# Mutating a nanobody against the terminase small subunit

Target, the terminase small subunit: MKTSEFVSQARDEIYQGWTQDSYRNDQGVCVLGALDRVALHNLHQGPEETVKARAKAQKEIEKMAEELFPDVWNGSIPALNDSSSTTKDDVLNLLDKTTIGLEERGE

Starting nanobody, numbered sequentially along its chain: QLQLVESGGGLVQAGGSLRLSCTASGSFLAMGWFRQGPGKEREFVAYIVASGGSKYYADSVKGRFTISRDNAKNTLYLQMNSLKSEDTAVYYCAAIEYRNYQMTFVWGKGTRVTVSS

This is the structural model for those sequences.
């Protein structure tokens, strides 16, 4: 699974439902929860490869978060996700731009 | 680190049944079974996602193997029916735990299943 496909699937999980201050609840998942959900539903295709893609996806999202949210970013996806200034649309845009950057590199 | 203890392997005749067990020492995001036959790569068998209970099976075991969970005992079961010689392998319990913002893949030591013709 390409890293861009992984991030795109995580974006779809967030679109279905997003939450703050919790890994998951009845409203949805946080960003890390979305990455984990994608990984857990793809382990059957290659477990080690899937866990590696999840780790790389997280690193690429962190790079983009520092660029897009310099005033909020403190090195922590949970802190960005849970900030009172962060919206669902901000998270979707973060994942979309991360996906685009990965696709441009063929990753 | 999460600890996994498998049991239930053994020798069985083709067409027979076995049940594997795996007990986890703590919480997990997903747990299941992989196997490695003689001279083969480790392959996916079945697993269950803790949240929501989604189950996944390899095509080679669908309809013959059933994965189930006892939450009170924190134990996973693999019921293996209609066993074939091709099912001969070391069966590894595996789990995914969430620790320090990362998924960690944890393997059990394995239990041997031998299916005789």
């Amino acid at each position: 699974m390409k890293t861009s496909e992984f991030v795109s699937q995580a974006r779809d999980e967030i679109y279905q439902g997003w939450t703050q201050d919790s890994y998951r609840n009845d409203q949805g998942v946080c960003v890390l929860g979305a990455l984990d959900r994608v990984a857990l539903h793809n382990l059957h295709q290659g477990p080690e490869e899937t866990v590696k893609a999840r780790a790389k996806a997280q690193k690429e999202i962190e790079k983009m978060a520092e660029e897009l949210f310099p005033d909020v970013w403190n090195g922590s996806i949970p802190a960005l996700n849970d900030s009172s200034s962060t919206t669902k649309d901000d998270v979707l845009n973060l994942l979309d731009k991360t996906t685009i950057g990965l696709e441009e590199r063929g990753e | 680190q999460l600890q996994l203890v498998e049991s239930g392997g053994g020798l069985v005749q083709a067409g027979g049944s076995l049940r594997l067990s795996c007990t986890a020492s703590g919480s997990f995001l997903a747990m299941g079974w992989f196997r490695q036959g003689p001279g083969k790569e480790r392959e996916f068998v079945a697993y269950i996602v803790a949240s929501g209970g989604s189950k996944y099976y390899a095509d080679s075991v669908k309809g013959r193997f059933t994965i189930s969970r006892d939450n009170a005992k924190n134990t996973l079961y693999l019921q293996m029916n209609s066993l074939k010689s091709e099912d001969t392998a070391v069966y590894y319990c595996a789990a995914i735990e969430y620790r320090n913002y990362q998924m960690t893949f944890v393997w059990g030591k394995g239990t041997r299943v031998t299916v005789s013709s």

All structures and binding effects here were computed, and none was measured in an experiment.

## 1. Position 103

The mutation p.Met103Arg was strongly disfavored by the calculation. The nanobody's Met103 had rested against the target's Asp36, Ala39, Leu40 and Arg54, and with arginine no reliable complex emerged. Despite the nearby aspartate, a positive charge may have been costly in a partly nonpolar site that already held an arginine. The starting design remained the incumbent.

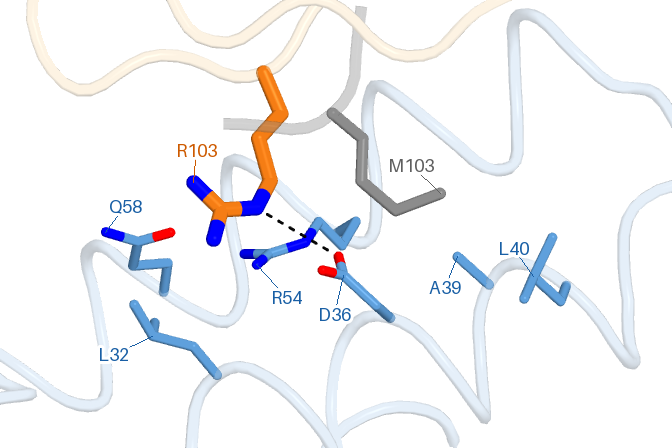
The site of p.Met103Arg, with the old side chain gray, the new one orange and target residues, including Asp36, Leu40 and Arg54, blue. Dashes in these pictures mark polar contacts in a single prediction; a bond that most other predictions lack is treated as absent in the text.

## 2. Positions 102, 103 and 105

The variant p.Gln102Ser/p.Met103Val/p.Phe105Trp ranked far lower. Besides replacing the methionine, it changed Gln102, which had hydrogen-bonded to target Gln58, and Phe105, which had lain against target Pro47 and Val51. The resulting binding geometry was uncertain, and no single mutation could be blamed.

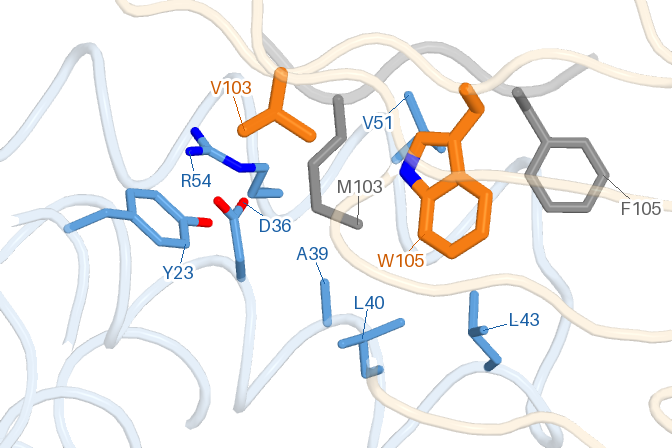
The mutations p.Met103Val/p.Phe105Trp near target Asp36, Leu40, Val51 and Arg54.

## 3. Positions 49, 102 and 103

Predicted binding was weaker with p.Val49Ile/p.Gln102Gly/p.Met103Leu. The nanobody's Val49 had touched target Leu40. Positions 49 and 103 stayed hydrophobic, while glycine removed the side chain that had reached target Gln58. The variant could not be placed reliably on the target, leaving the cause open.

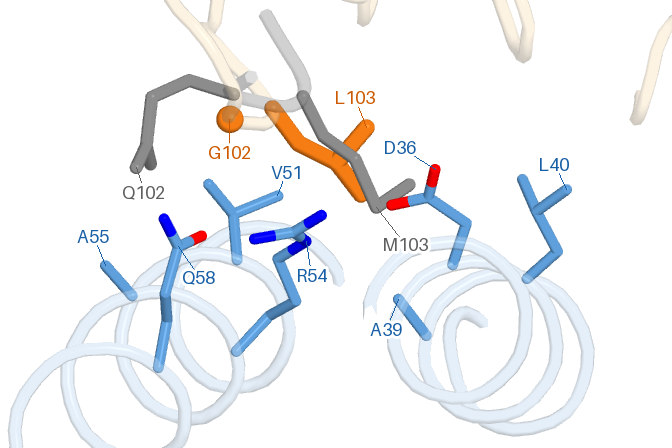
The mutations p.Gln102Gly/p.Met103Leu near target Asp36, Arg54 and Gln58.

## 4. Positions 30, 49 and 102

For p.Ala30Tyr/p.Val49Glu/p.Gln102Asn, the predicted effect was negative. Target Leu40 had been grazed by the nanobody's Ala30 and met more closely by Val49. Adding bulk and charge beside that leucine may have hurt, as might shortening residue 102, but there was no dependable structure to check.

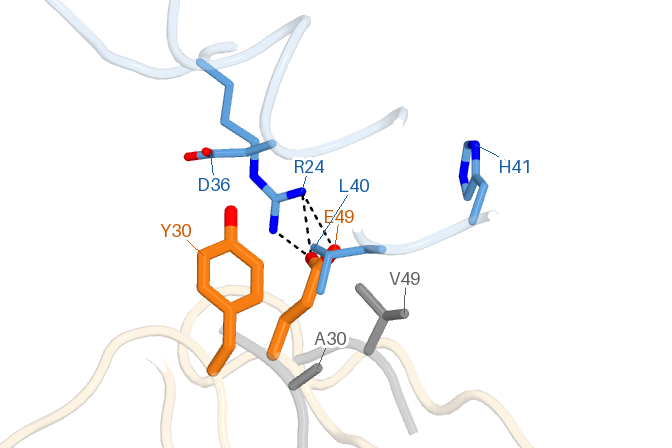
The mutations p.Ala30Tyr/p.Val49Glu around target Leu40 and His41.

## 5. Positions 47, 56 and 101

The combination p.Tyr47Glu/p.Tyr56His/p.Tyr101Met was heavily disfavored. Tyr47 had hydrogen-bonded to the backbone of target Leu40 and Leu43 and leaned on Leu43 and His44. Tyr56 had contacted target His41 and His44, and Tyr101 target Leu32 and Pro78. No convincing complex remained. Trading the well-connected Tyr47 for a charged residue was a plausible cause, though it was not tested alone.

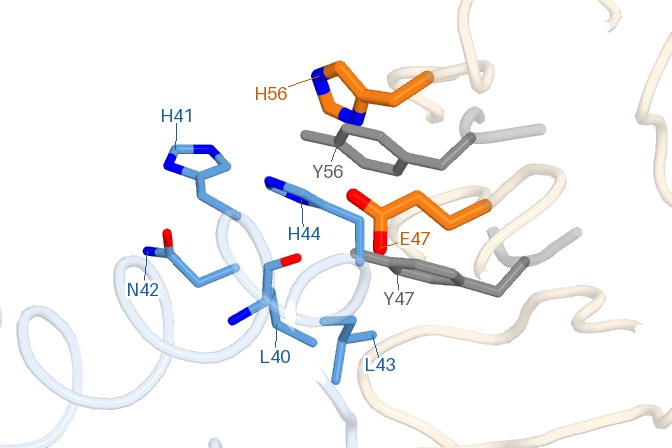
The mutations p.Tyr47Glu/p.Tyr56His beside the target stretch from Leu40 to His44.

## 6. Position 56

With p.Tyr56Pro, predicted binding was essentially unchanged, and the starting design stayed on. Proline gave up the hydrogen bond to target His41 and the packing against His41 and His44. Those contacts apparently contributed little, a reminder that a modelled hydrogen bond can be dispensable.

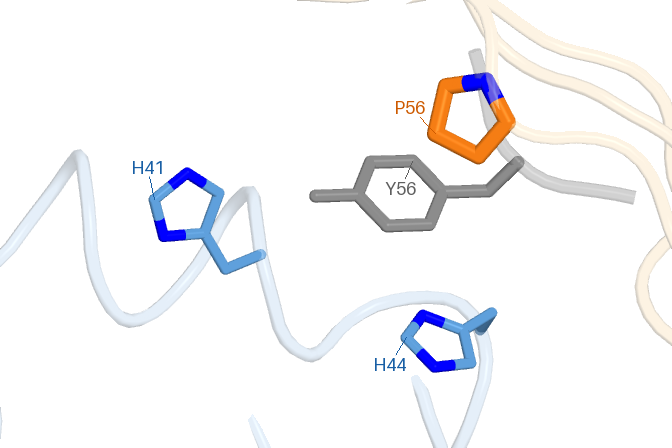
The mutation p.Tyr56Pro with target His41 and His44.

## 7. Position 105

The variant p.Phe105Val ranked far higher and became the incumbent. Valine kept the contacts with target Pro47 and Val51 and added Glu48. Elsewhere, the nanobody's Tyr98 gained a hydrogen bond to target Asp36, its Met103 reached target Val51, and its Trp107 met target Pro47, while Tyr56 left target His44. The compact side chain probably let the nanobody settle more snugly against this helix.

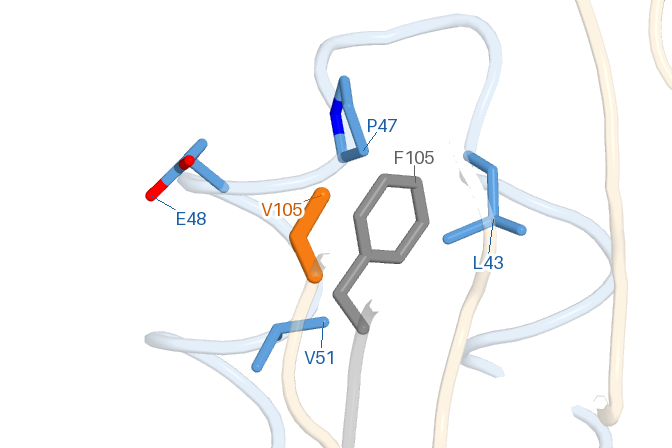
The mutation p.Phe105Val with target Pro47, Glu48 and Val51.

## 8. Positions 96, 101 and 102

Adding p.Ile96Val/p.Tyr101Arg/p.Gln102Gly had a neutral predicted effect, and the mutations were dropped. Valine preserved the contact with target Leu43. Arginine lost Tyr101's packing against target Leu32 and Pro78 and its backbone hydrogen bond to target Arg54, and glycine removed what had become only a faint contact. The contacts did not explain why these losses cost so little.

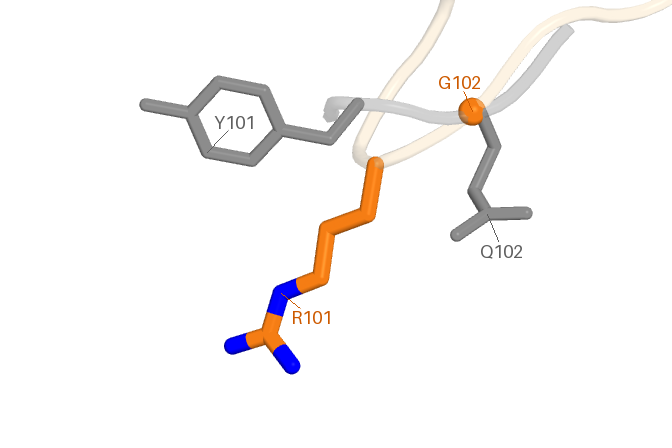
The mutations p.Tyr101Arg/p.Gln102Gly, with the old nanobody overlaid on the new pose and no target residue near enough to draw.

## 9. Position 105

The mutation p.Val105His made predicted binding much weaker. Histidine still touched target Pro47, Glu48 and Val51, and new contacts appeared nearby, but the nanobody's Tyr98 lost its hydrogen bond to target Asp36, and Tyr56 its packing on target His41. Like phenylalanine, this ring may have shifted the nanobody's seating at the expense of more distant contacts. Valine stayed.

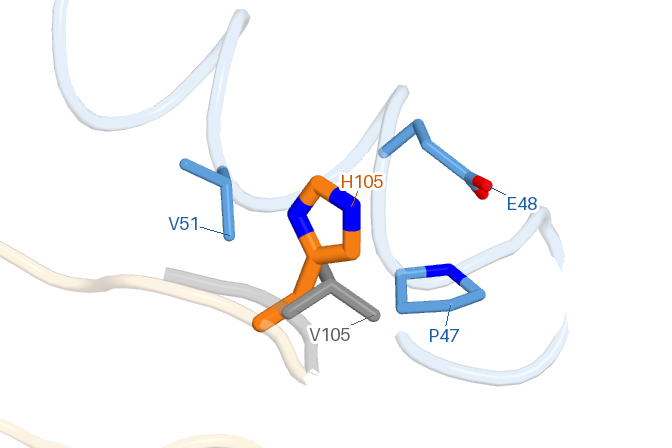
The mutation p.Val105His with target Pro47, Glu48 and Val51.

## 10. Position 102

On its own, p.Gln102Gly ranked level with the incumbent and was not kept. Gln102 had only brushed target Ala55 and Gln58, so its side chain seemed expendable. The neighboring Tyr101 also lost its target contacts, with no net penalty.

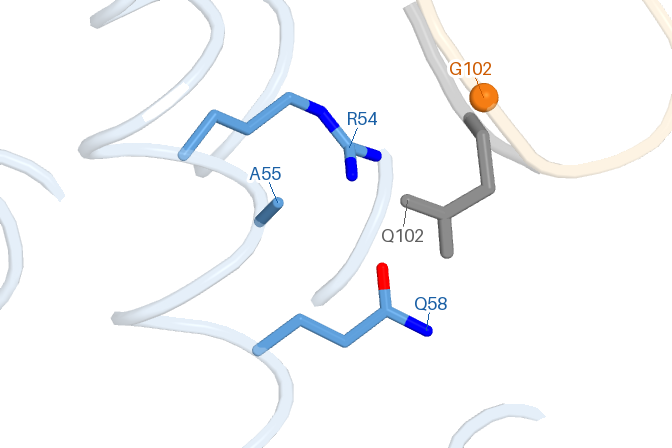
The mutation p.Gln102Gly with target Arg54, Ala55 and Gln58.

## 11. Positions 98, 102 and 103

The variant p.Tyr98Arg/p.Gln102Gly/p.Met103Leu was favored by the calculation and became the incumbent. Tyr98 had hydrogen-bonded to target Tyr23 and Asp36. Arginine still lay against Tyr23 and now formed a salt bridge with Asp36. Leu103 retained target Asp36, Val51 and Arg54 but released Ala39 and Leu40, while the nanobody's Ile96 picked up Leu40.

Charge pairing was a likely source of the gain, since glycine alone had been neutral, but its share could not be separated from leucine's. Gly102 and Leu103 had both appeared in the lower-ranking variant 3, so their effect may have depended on the surrounding sequence.

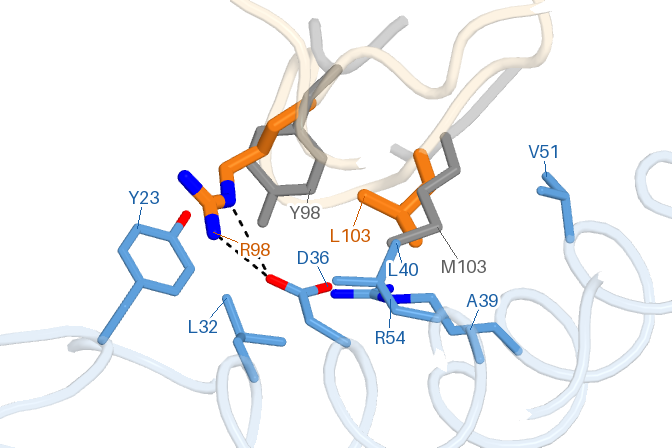
The mutations p.Tyr98Arg/p.Met103Leu with target Tyr23, Asp36, Val51 and Arg54.

## 12. Positions 51, 54 and 101

The set p.Ser51Gly/p.Ser54Asp/p.Tyr101Phe made no clear difference and was set aside. The nanobody's residue 51 lost its hydrogen bond to target Arg24, and its residue 54 still only skimmed target His41. Phenylalanine reproduced Tyr101's contacts, suggesting that the hydroxyl was unnecessary.

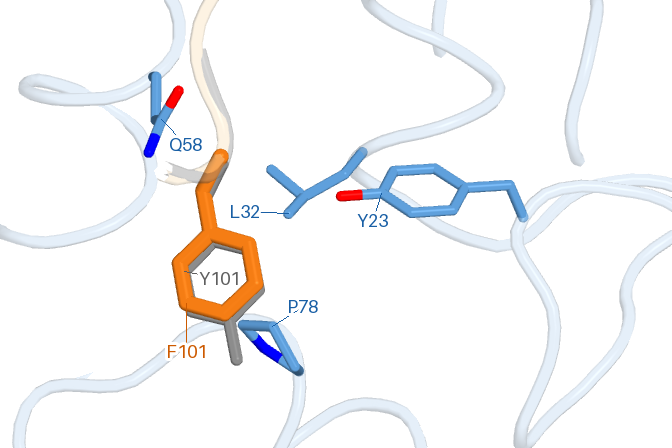
The mutation p.Tyr101Phe near target Leu32 and Pro78.

## 13. Position 51

The predicted effect of p.Ser51Ala was negligible, so serine remained. Alanine, lacking a hydroxyl, reduced the hydrogen bond with target Arg24 to a glancing touch. That bond may have offered little over hydrogen bonding to water.

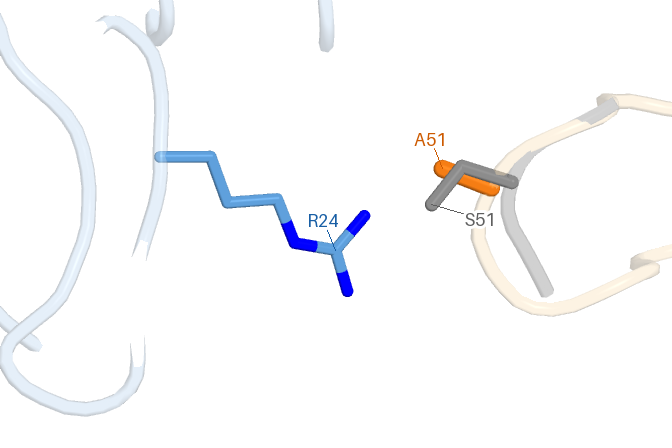
The mutation p.Ser51Ala beside target Arg24.

## 14. Positions 97, 101 and 104

The variant p.Glu97Arg/p.Tyr101Gln/p.Thr104Glu ranked about the same as the incumbent and did not replace it. Residue 97 had no lasting target contact in either form, and residue 104 hardly reached target Val51, which may be why both tolerated a change of charge. Gln101 kept the tyrosine's contacts and added a hydrogen bond to target Gln58.

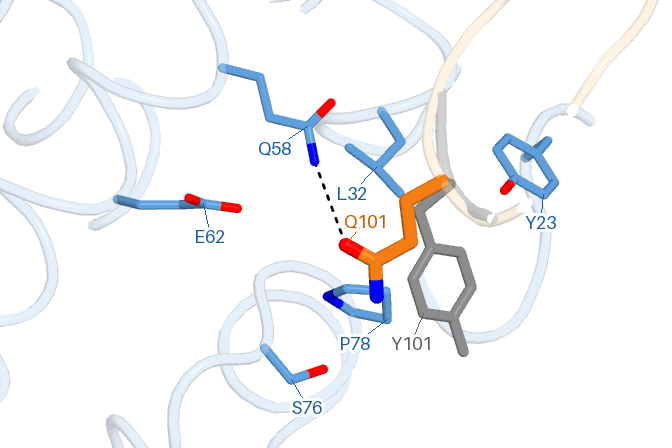
The mutation p.Tyr101Gln near target Leu32, Gln58 and Pro78.

## 15. Position 49

Predicted binding held steady with p.Val49Ile, and valine was retained. The larger isoleucine stayed against target Leu40 and extended to His41. There was evidently room for another carbon, but no reward for it.

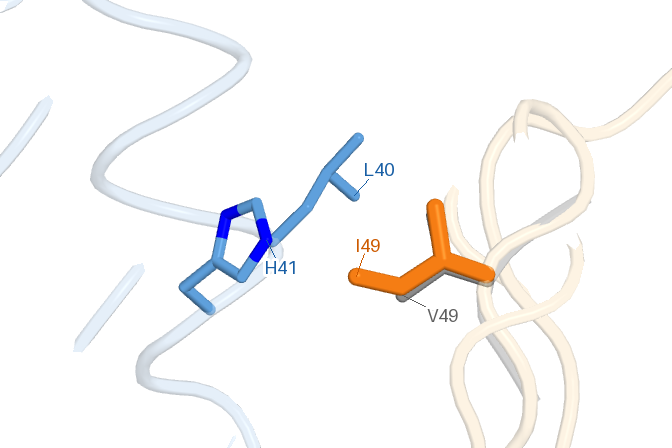
The mutation p.Val49Ile with target Leu40 and His41.

## 16. Positions 96, 100 and 101

With p.Ile96Val/p.Asn100Gly/p.Tyr101Gln, predicted binding was stronger, and all three mutations were kept. Val96 maintained the packing against target Leu40 and Leu43. Gly100 lightly touched target Tyr23, where asparagine had made no stable contact, and Gln101 again hydrogen-bonded to target Gln58. The nanobody's Arg98 gained a hydrogen bond to target Tyr23, though it also approached the like charge of target Arg54.

Val96 and Gln101 had each appeared in neutral variants, so glycine may have helped the loop adopt a better-fitting shape. No variant isolated that effect.

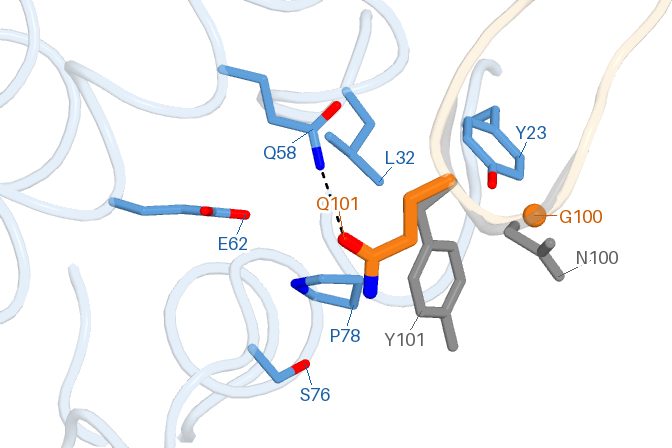
The mutations p.Asn100Gly/p.Tyr101Gln near target Tyr23, Leu32, Gln58 and Pro78.

## The resulting design

Variant 16 was the best overall, ranking far above the start with a confidently predicted interface. It carried p.Ile96Val/p.Tyr98Arg/p.Asn100Gly/p.Tyr101Gln/p.Gln102Gly/p.Met103Leu/p.Phe105Val.

Final sequence: QLQLVESGGGLVQAGGSLRLSCTASGSFLAMGWFRQGPGKEREFVAYIVASGGSKYYADSVKGRFTISRDNAKNTLYLQMNSLKSEDTAVYYCAAVERRGQGLTVVWGKGTRVTVSS

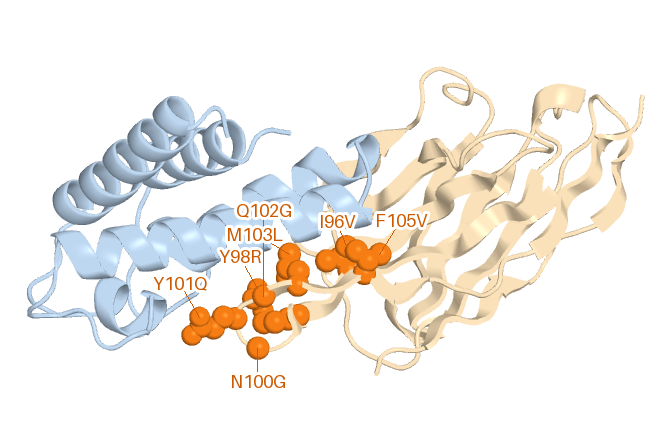
The whole final complex, with the target pale blue, the nanobody pale orange and side chains that differ from the start as orange spheres.

## What this target wants from a binder

The predictions most clearly favored a compact hydrophobic residue at nanobody position 105, against target Pro47, Glu48 and Val51. Valine ranked far above phenylalanine and histidine there. Within combinations, they favored Arg98 paired with target Asp36 and Tyr23, an uncharged Leu103 between target Asp36, Val51 and Arg54, and glycines flanking Gln101.

The rest of the modelled interface rested on small aliphatic residues at nanobody positions 49 and 96 against target Leu40, and on Tyr47 bonding to the target backbone. The nanobody's Leu29, Phe34, Phe44 and Trp107 added packing but were never varied. Its positions 51, 56, 101 and 102 tolerated change.

The calculations argued against rings at 105 and arginine at 103, and less certainly against glutamate at 47 or 49, each tried only alongside other mutations. Overall, they favored snug nonpolar packing along the target's helices, with a positive charge reaching target Asp36 from position 98.